# Fitting a helical minibinder to carbonic anhydrase

The target is a carbonic anhydrase from the beetle group Cucujiformia, possibly one domain of a longer protein.

Target sequence: MMGVMESVDDERMAVDWGYCEINGPHSWVSKFPDAAGERQSPIDISPVSVTKFHTEERLQWKYEPESSTKLENTGAAWKVGVKGKGSELKGGPLDDEYVLDQFHCHWGETNDKGSEHTIDGEPFAGELHMVHWNSAKYADINEAASNPDGLSVLGVFLKPGKKNDELEKVVKYLDQITHKGDVVEIPESIDPKLLIPKDTGGYYTYHGSLTTPPCSECVIWVVFKEPIEVSDEQLNAFRQIRKYNKNDEICCDANCDGYVKKNFRPTVPIGEREVKECRQ

Starting binder, 71 residues: MSRAERILASLREGRAEAFARRAREIQESGGPGSPEARKRMARLVELYEFFEAQYEAAMERLREERRRRRR

Predicted complex (target, then binder):
């Protein structure tokens, strides 16, 4: 009998989730059982299979640029925190008003992959997520995340192209959040509206989950059809932040060099779910 | 086996446990053998097989890396 397999529970407890071979998306369900759920994200979106729909109220967002102030390295991504409740999302598929909490991105090692959602099996270079929570029904984002209508996330695909001037307001401070847990206050306003395509082409919407642990099935997804352009230099800057705090360089496997070179979850089976399309 | 390979194998065991629990929940929540329970079980199996394929690919990459390092 080979003894090297004896400490199953100890080995599981010693490894935080991530995107390496040993702690990556396929293993998350070991600690986060919602990852085995029936409404997981991201998914591949097949435009020929969607159901077109119309709403009385258009999807609408109103953001307060001065509220987007805190840039953090989470160890898995950079994240811009939004203060207050003045940045709002409503209409479209939403029955309530939602409040912006934060936005962040997912990317890949190279520009030919990196988005979480895909269109007809094709990824984009990255995907920006604007995370909102239902402040009409719930007291805070943690309570909201326990409910199927708790969050709404706007997904914006990133493709290589021209530099995005609003995104640059984040990118130019990434070297001040090199390590996990690093935080900087951004000294200028960032308007999240300028990170959404002017002509969205419409959007897809479906019920899904957080794409990171705990993978809670609490998200009404809104994925815009049209990408925004970002430069190769901006995408490369995302890849320069590190997974670990300055004092704890614990590589997940032999291929790990400590950089967040990729942080996207592969698409999961859609199951019996319906994806709806709106051209607002 | 390397430490990374052992960790990956142990996480696979936890995944199997989580899927087994989900399967029992599906069987217990509907009438025995109901059409709805069968559809939910089929989707669960599809997801399990999806993760198993990713596990096999990840394990092969770790084995290949171990062989390369010994060169």
């Amino acid at each position: 009998m080979m003894g090297v397999m004896e400490s199953v529970d100890d080995e599981r407890m010693a490894v935080d989730w991530g995107y390496c071979e040993i702690n990556g998306p396929h293993s998350w369900v070991s600690k986060f059982p919602d990852a085995a759920g029936e409404r997981q994200s991201p998914i591949d979106i097949s435009p020929v299979s969607v159901t077109k729909f119309h709403t009385e109220e258009r999807l609408q967002w109103k953001y307060e640029p001065e509220s987007s102030t805190k840039l953090e390295n989470t160890g898995a991504a950079w994240k811009v925190g939004v203060k207050g409740k003045g940045s709002e999302l409503k209409g479209g598929p939403l029955d309530d008003e939602y409040v912006l909490d934060q936005f962040h991105c997912h990317w890949g090692e190279t520009n030919d992959k990196g988005s979480e959602h895909t269109i007809d099996g094709e990824p984009f270079a990255g995907e920006l997520h604007m995370v909102h929570w239902n402040s009409a029904k719930y007291a805070d984002i943690n309570e909201a995340a326990s409910n199927p209508d708790g969050l709404s996330v706007l997904g914006v695909f990133l493709k290589p192209g021209k530099k995005n001037d609003e995104l640059e307001k984040v990118v130019k401070y990434l070297d001040q959040i090199t390590h996990k847990g690093d935080v900087v206050e951004i000294p200028e306003s960032i308007d999240p509206k300028l990170l959404i395509p002017k002509d969205t082409g419409g959007y897809y919407t479906y019920h899904g989950s957080l794409t990171t642990p705990p993978c809670s099935e609490c998200v009404i997804w809104v994925v815009f059809k049209e990408p925004i352009e970002v430069s190769d230099e901006q995408l490369n800057a995302f890849r320069q932040i590190r997974k670990y705090n300055k004092n704890d360089e614990i590589c997940c496997d032999a291929n790990c060099d400590g950089y967040v070179k990729k942080n996207f979850r592969p698409t999961v089976p859609i199951g019996e779910r319906e994806v709806k399309e709106c051209r607002q | 086996m390397s430490r990374a390979e052992r960790i990956l194998a142990s996480l696979r065991e936890g995944r199997a446990e989580a899927f087994a629990r989900r399967a029992r929940e599906i069987q217990e929540s509907g009438g025995p053998g109901s059409p709805e329970a069968r559809k939910r079980m089929a989707r669960l199996v599809e997801l399990y097989e999806f993760f198993e394929a990713q596990y096999e690919a990840a394990m092969e990459r770790l084995r290949e890396e171990r062989r390369r390092r010994r060169r």

The site combines the target's N-terminal region (E11 to E38) with loops around A254 and P269. It offers nonpolar surface at V15, I22, V29, A36 and P269, with acids such as E21 and E38 nearby. The binder's first helix lies along the N-terminal region, and its second reaches across to the loops.

Every structure and outcome here comes from computation, not from an assay. Each trial edits the working design, the best binder so far, and is compared with it.

## Trial 1

With E17->R, R22->F and R43->K, the design ranks far worse, and the model cannot place it reliably. Binder E17 had formed a salt bridge with target R12, binder R22 had hydrogen-bonded to the backbone of target P33, and binder R43 had rested on target G271. Charge reversal and a lost hydrogen bond are plausible costs, but cannot be separated.

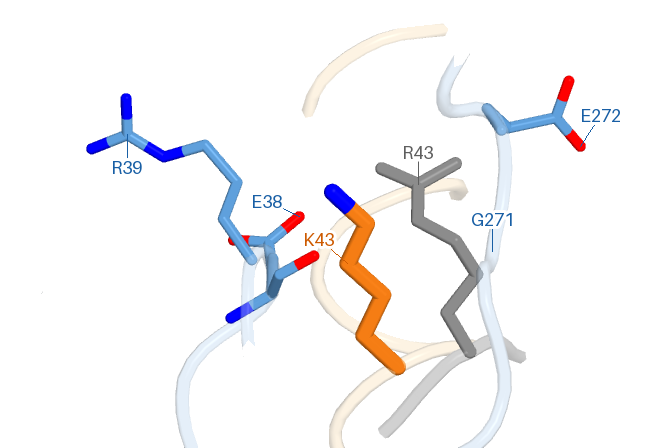
R43->K, laid onto the earlier pose near target E38, G271 and E272, with the old side chain gray, the new one orange and target residues blue. Here and below, any dashes link polar atoms that lie close in one sampled model; some don't hold up in repeat predictions, and the text doesn't count them.

## Trial 2

E17->D and A58->Y lower computed binding. The shorter aspartate no longer reaches target R12. On the second helix, tyrosine keeps the alanine's contact with target E21 but loses H26, and binder R61 and L62 stop packing on E21. The large ring may crowd its neighbours, though the lost salt bridge could matter as much.

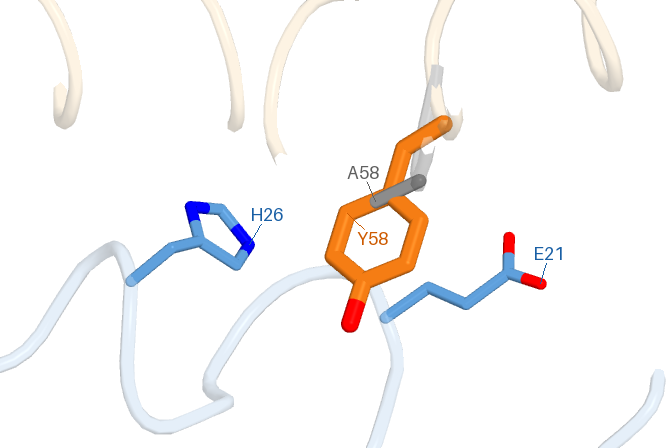
A58->Y beside target E21 and H26.

## Trial 3

The combination G14->D, R61->D and L62->F ranks worse. Binder D14 gains a salt bridge to target R12, and binder F62 extends from target E21 to I22 and D253. However, binder D61 puts a negative charge beside target E21, where arginine had made a salt bridge. That repulsion may outweigh the gains.

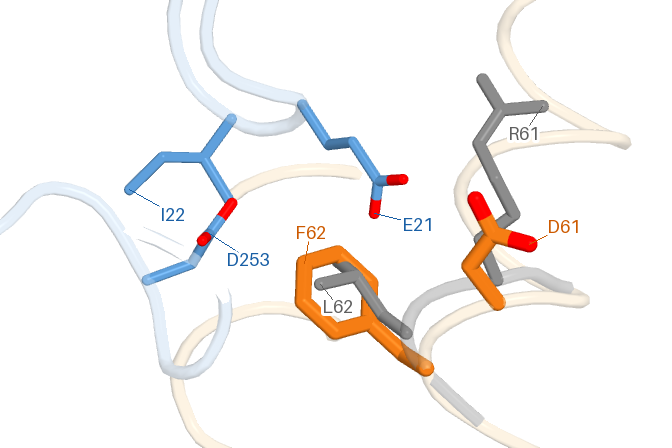
L62->F and R61->D near target E21, I22 and D253.

## Trial 4

Q54->R alone brings computed binding down. Both side chains lie against target H26 from the second helix, so the contacts do not explain the drop.

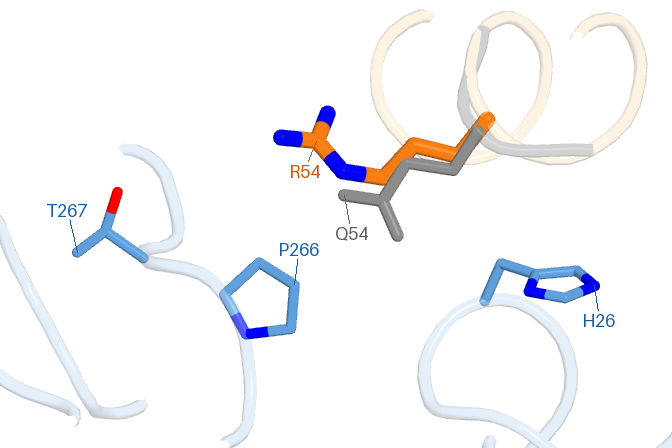
Q54->R near target H26, P266 and T267.

## Trial 5

After I7->N, the design ranks worse and has no dependable pose. The isoleucine, on the first helix, had packed against target E11, V15 and I22. A polar amide is probably a poor partner for this largely nonpolar patch.

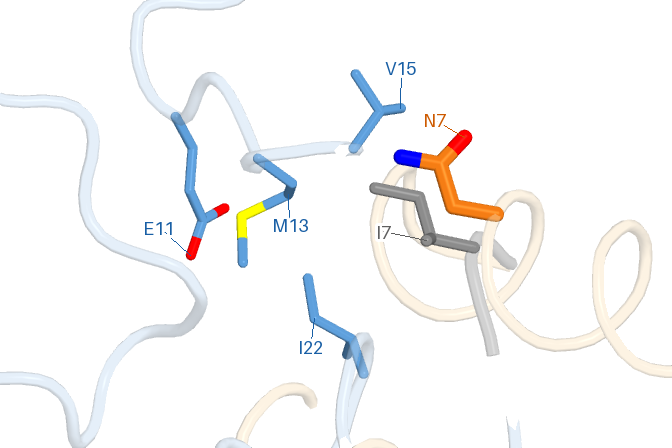
I7->N near target E11, V15 and I22.

## Trial 6

L8->V with R22->W sends computed binding sharply down, leaving the pose uncertain. Binder L8 had touched target I22 and H26, which a shorter valine may not reach. As in trial 1, an aromatic ring replaces the arginine that bonded to the backbone of target P33, but neither trial isolates that change.

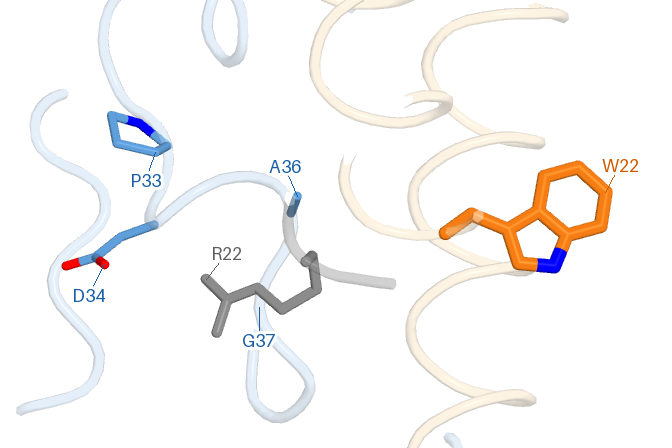
R22->W, laid onto the earlier pose near target P33, D34 and A36.

## Trial 7

G33->D together with Q54->R ranks worse. Binder position 33 lies in a loop and makes no lasting target contact either way. Binder R54 now lies against target P266 instead of H26, and binder L62 leaves target E21. Since Q54->R ranks worse alone, the aspartate need not be responsible.

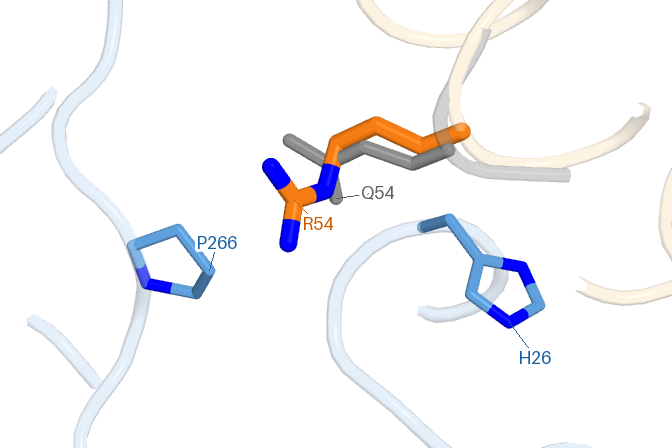
Q54->R with target H26 and P266.

## Trial 8

R69->N leaves the ranking about level, and the working design keeps its arginine. Near the binder's C-terminus, R69 packs on target A254 and hydrogen-bonds to its backbone, whereas asparagine only grazes it. This peripheral contact seems to contribute little.

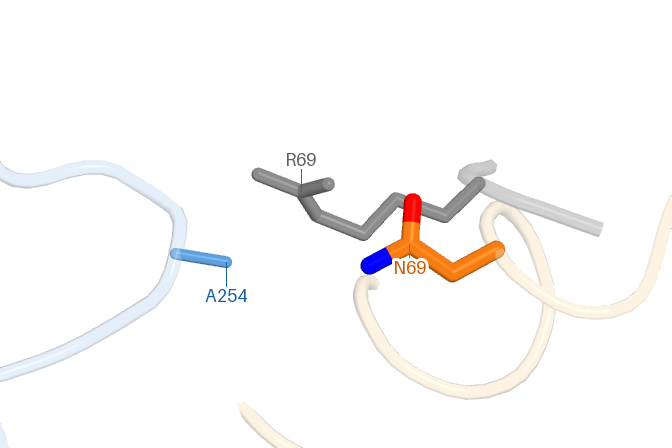
R69->N beside target A254.

## Trial 9

With L11->F, computed binding goes up. Leucine had touched target R12, S27 and S30. Phenylalanine keeps these and adds V15, I22 and K31, while binder S10 settles against target R12. The larger ring probably fills space under the first helix and covers more nonpolar surface. F11 enters the working design.

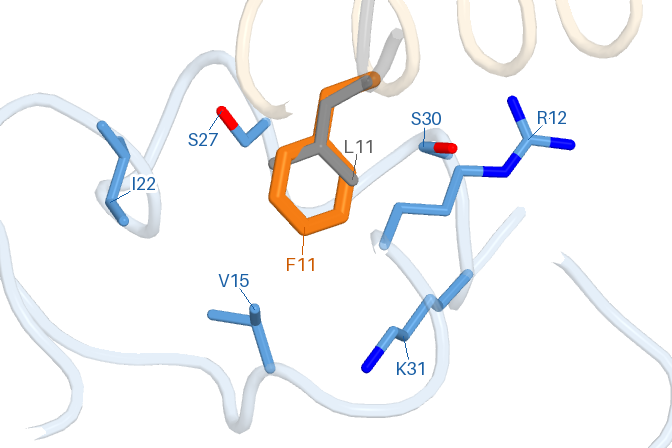
L11->F among target R12, V15, I22, S27, S30 and K31.

## Trial 10

S10->H, E13->Q and L47->I give a design that ranks worse. Binder H10 packs on target V8 and R12 but lacks the serine's hydrogen bonds to D10 and R12. Binder position 13 had little contact to lose. On the second helix, leucine had packed on target A36 and P269, while isoleucine only brushes A36 and its neighbours. Branching closer to the backbone may fit less well here.

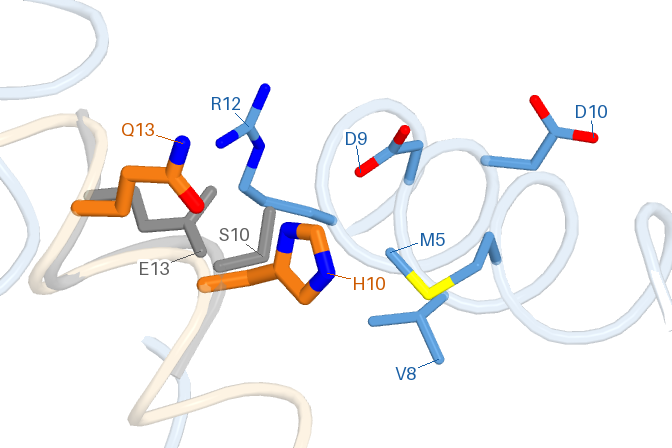
S10->H and E13->Q near target V8, D10 and R12.

## Trial 11

Under S10->G, R40->N and R43->E, computed binding falls steeply and no trustworthy pose emerges. Glycine removes the serine hydroxyl and tends to destabilize helices. Both binder arginines had contacted target E38, R40 through a salt bridge. Losing them and placing an acid beside that glutamate probably contributes.

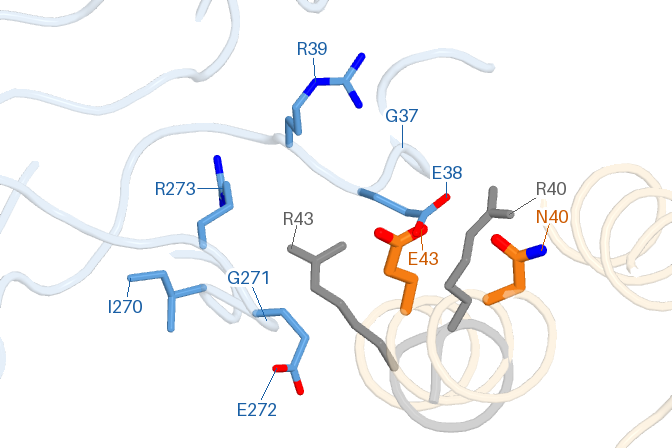
R43->E and R40->N, laid onto the earlier pose near target E38, G271 and E272.

## Trial 12

G14->W ranks worse. Glycine had scarcely met the target, and tryptophan reaches target R12, M13, S30 and K31. Meanwhile binder L8 loses target I22, and binder Q54 loses target H26. The ring may gain its contacts by shifting the binder away from others.

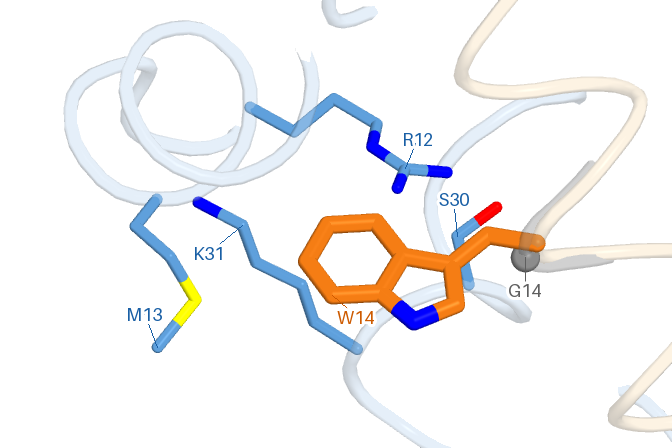
G14->W beside target R12, M13, S30 and K31.

## Trial 13

S10->N, F11->Y and R61->L rank far worse, with no reliable placement on the target. The edits replace a hydrogen-bonding serine, add a hydroxyl to a well-packed ring and remove the salt bridge to target E21. Any of these could contribute.

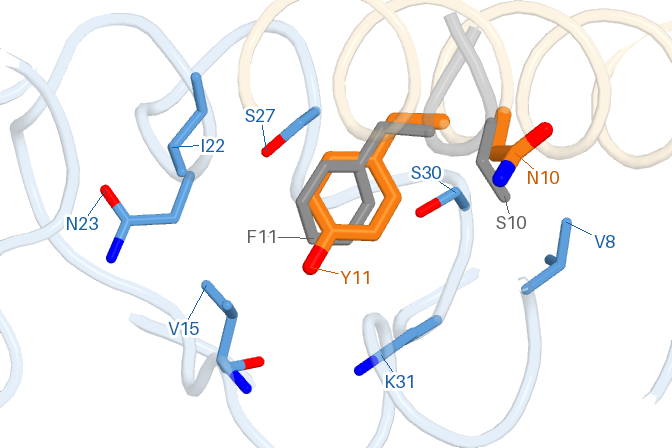
F11->Y and S10->N near target V8, V15, I22 and S27.

## Trial 14

Computed binding goes down with F11->Y and E46->L. The tyrosine hydrogen-bonds to the backbone of target V15 and still touches I22, S27 and S30, but no longer packs on R12, V15 or K31. Binder L46 loses the glutamate's contact with target P269. The new hydrogen bond seems insufficient to repay the lost packing.

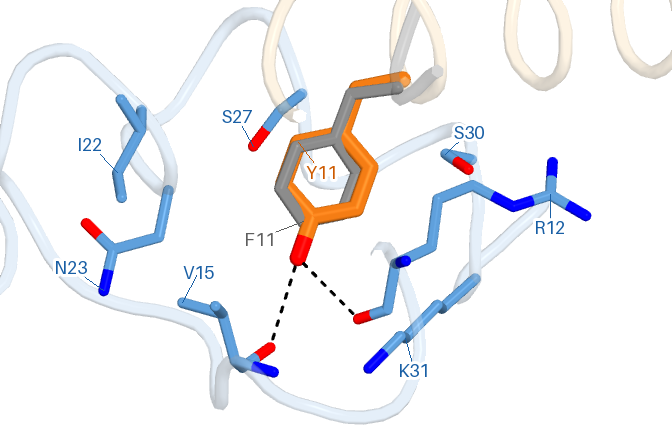
F11->Y among target V15, I22, S27 and S30.

## Trial 15

With F50->W and Q54->R, the design ranks better. In the working design, binder F50 only skims target P266 and T267. Tryptophan lies along P266 to P269 and hydrogen-bonds to the backbone of T267, while binder R54 packs on target P266. Because Q54->R ranks worse on the starting design, the tryptophan is the likelier source of the gain, though the pair may cooperate. Both are carried forward.

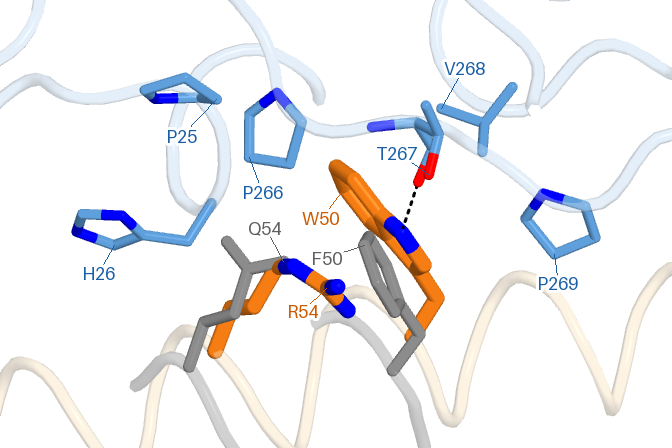
F50->W and Q54->R near target H26 and P266 to P269.

## Trial 16

W50->F and F51->I bring computed binding down. Of the tryptophan's contacts, phenylalanine keeps only target P269, and the backbone hydrogen bond disappears. Binder I51 retains target H26 but loses V29 and A35. Both smaller side chains cover less surface, and either could account for the decline.

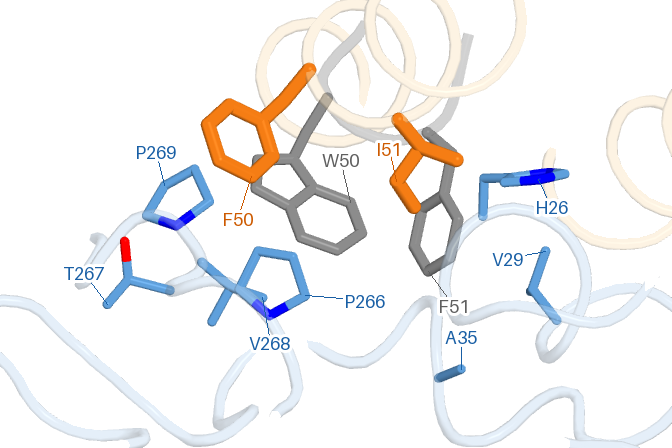
W50->F and F51->I near target H26, V29, A35 and P266 to P269.

## Trial 17

F11->S, R43->Y and W50->M raise computed binding, and all are kept. Binder R43 had touched target G271 and formed a salt bridge with E272. Tyrosine instead packs on E38, P269 and G271 and hydrogen-bonds to the backbone of P269. Binder S11 makes only faint contact, and binder M50 keeps just target P269, while binder L47 gains target V268. The tyrosine may compensate for the two lost rings, but no variant tests it alone.

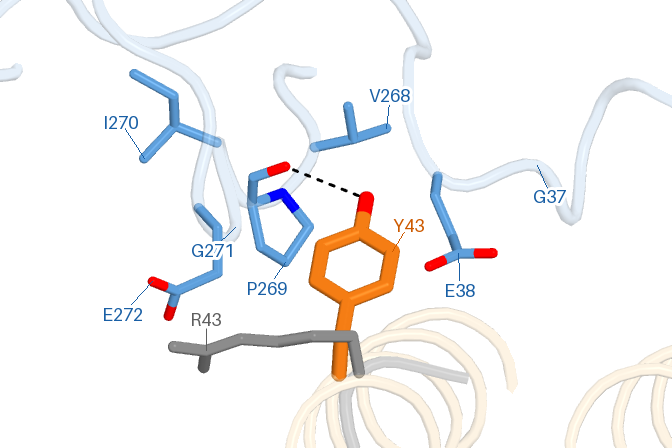
R43->Y near target E38, P269, G271 and E272.

## What the target wants from a binder

The design from trial 17 is the best overall, ranking far above the start with a confidently predicted interface. Its net edits are L11->S, R43->Y, F50->M and Q54->R.

Final sequence: MSRAERILASSREGRAEAFARRAREIQESGGPGSPEARKRMAYLVELYEMFEARYEAAMERLREERRRRRR

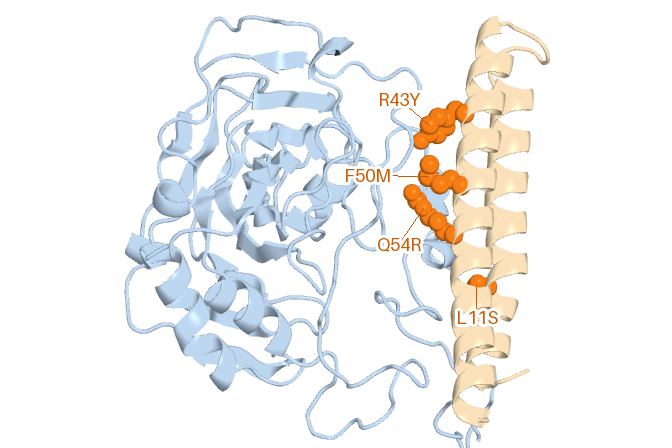
The final complex, with the target pale blue, the binder pale orange and side chains that differ from the start as orange spheres.

The predictions favor nonpolar side chains over target V15, I22, V29 and A36, supplied by binder I7, L8, F19, L47 and F51. Of these, only I7 is tested alone. They also favor keeping binder R40 and R61 opposite target E38 and E21, although that evidence comes from combined edits.

Along target P266 to G271, the better-ranked designs pair packing with hydrogen bonds to the backbone, first through binder W50 and finally through Y43 and R54. The best choice depends on context: R54 ranks worse alone, and phenylalanine outranks leucine at binder position 11, yet the final design has serine there. Binder position 69 tolerates a shorter side chain.

The predictions argue against asparagine at binder position 7 and tryptophan at 14. More tentatively, they disfavor acids facing target E21 or E38, aromatic rings at binder positions 22 and 58, and tyrosine at 11.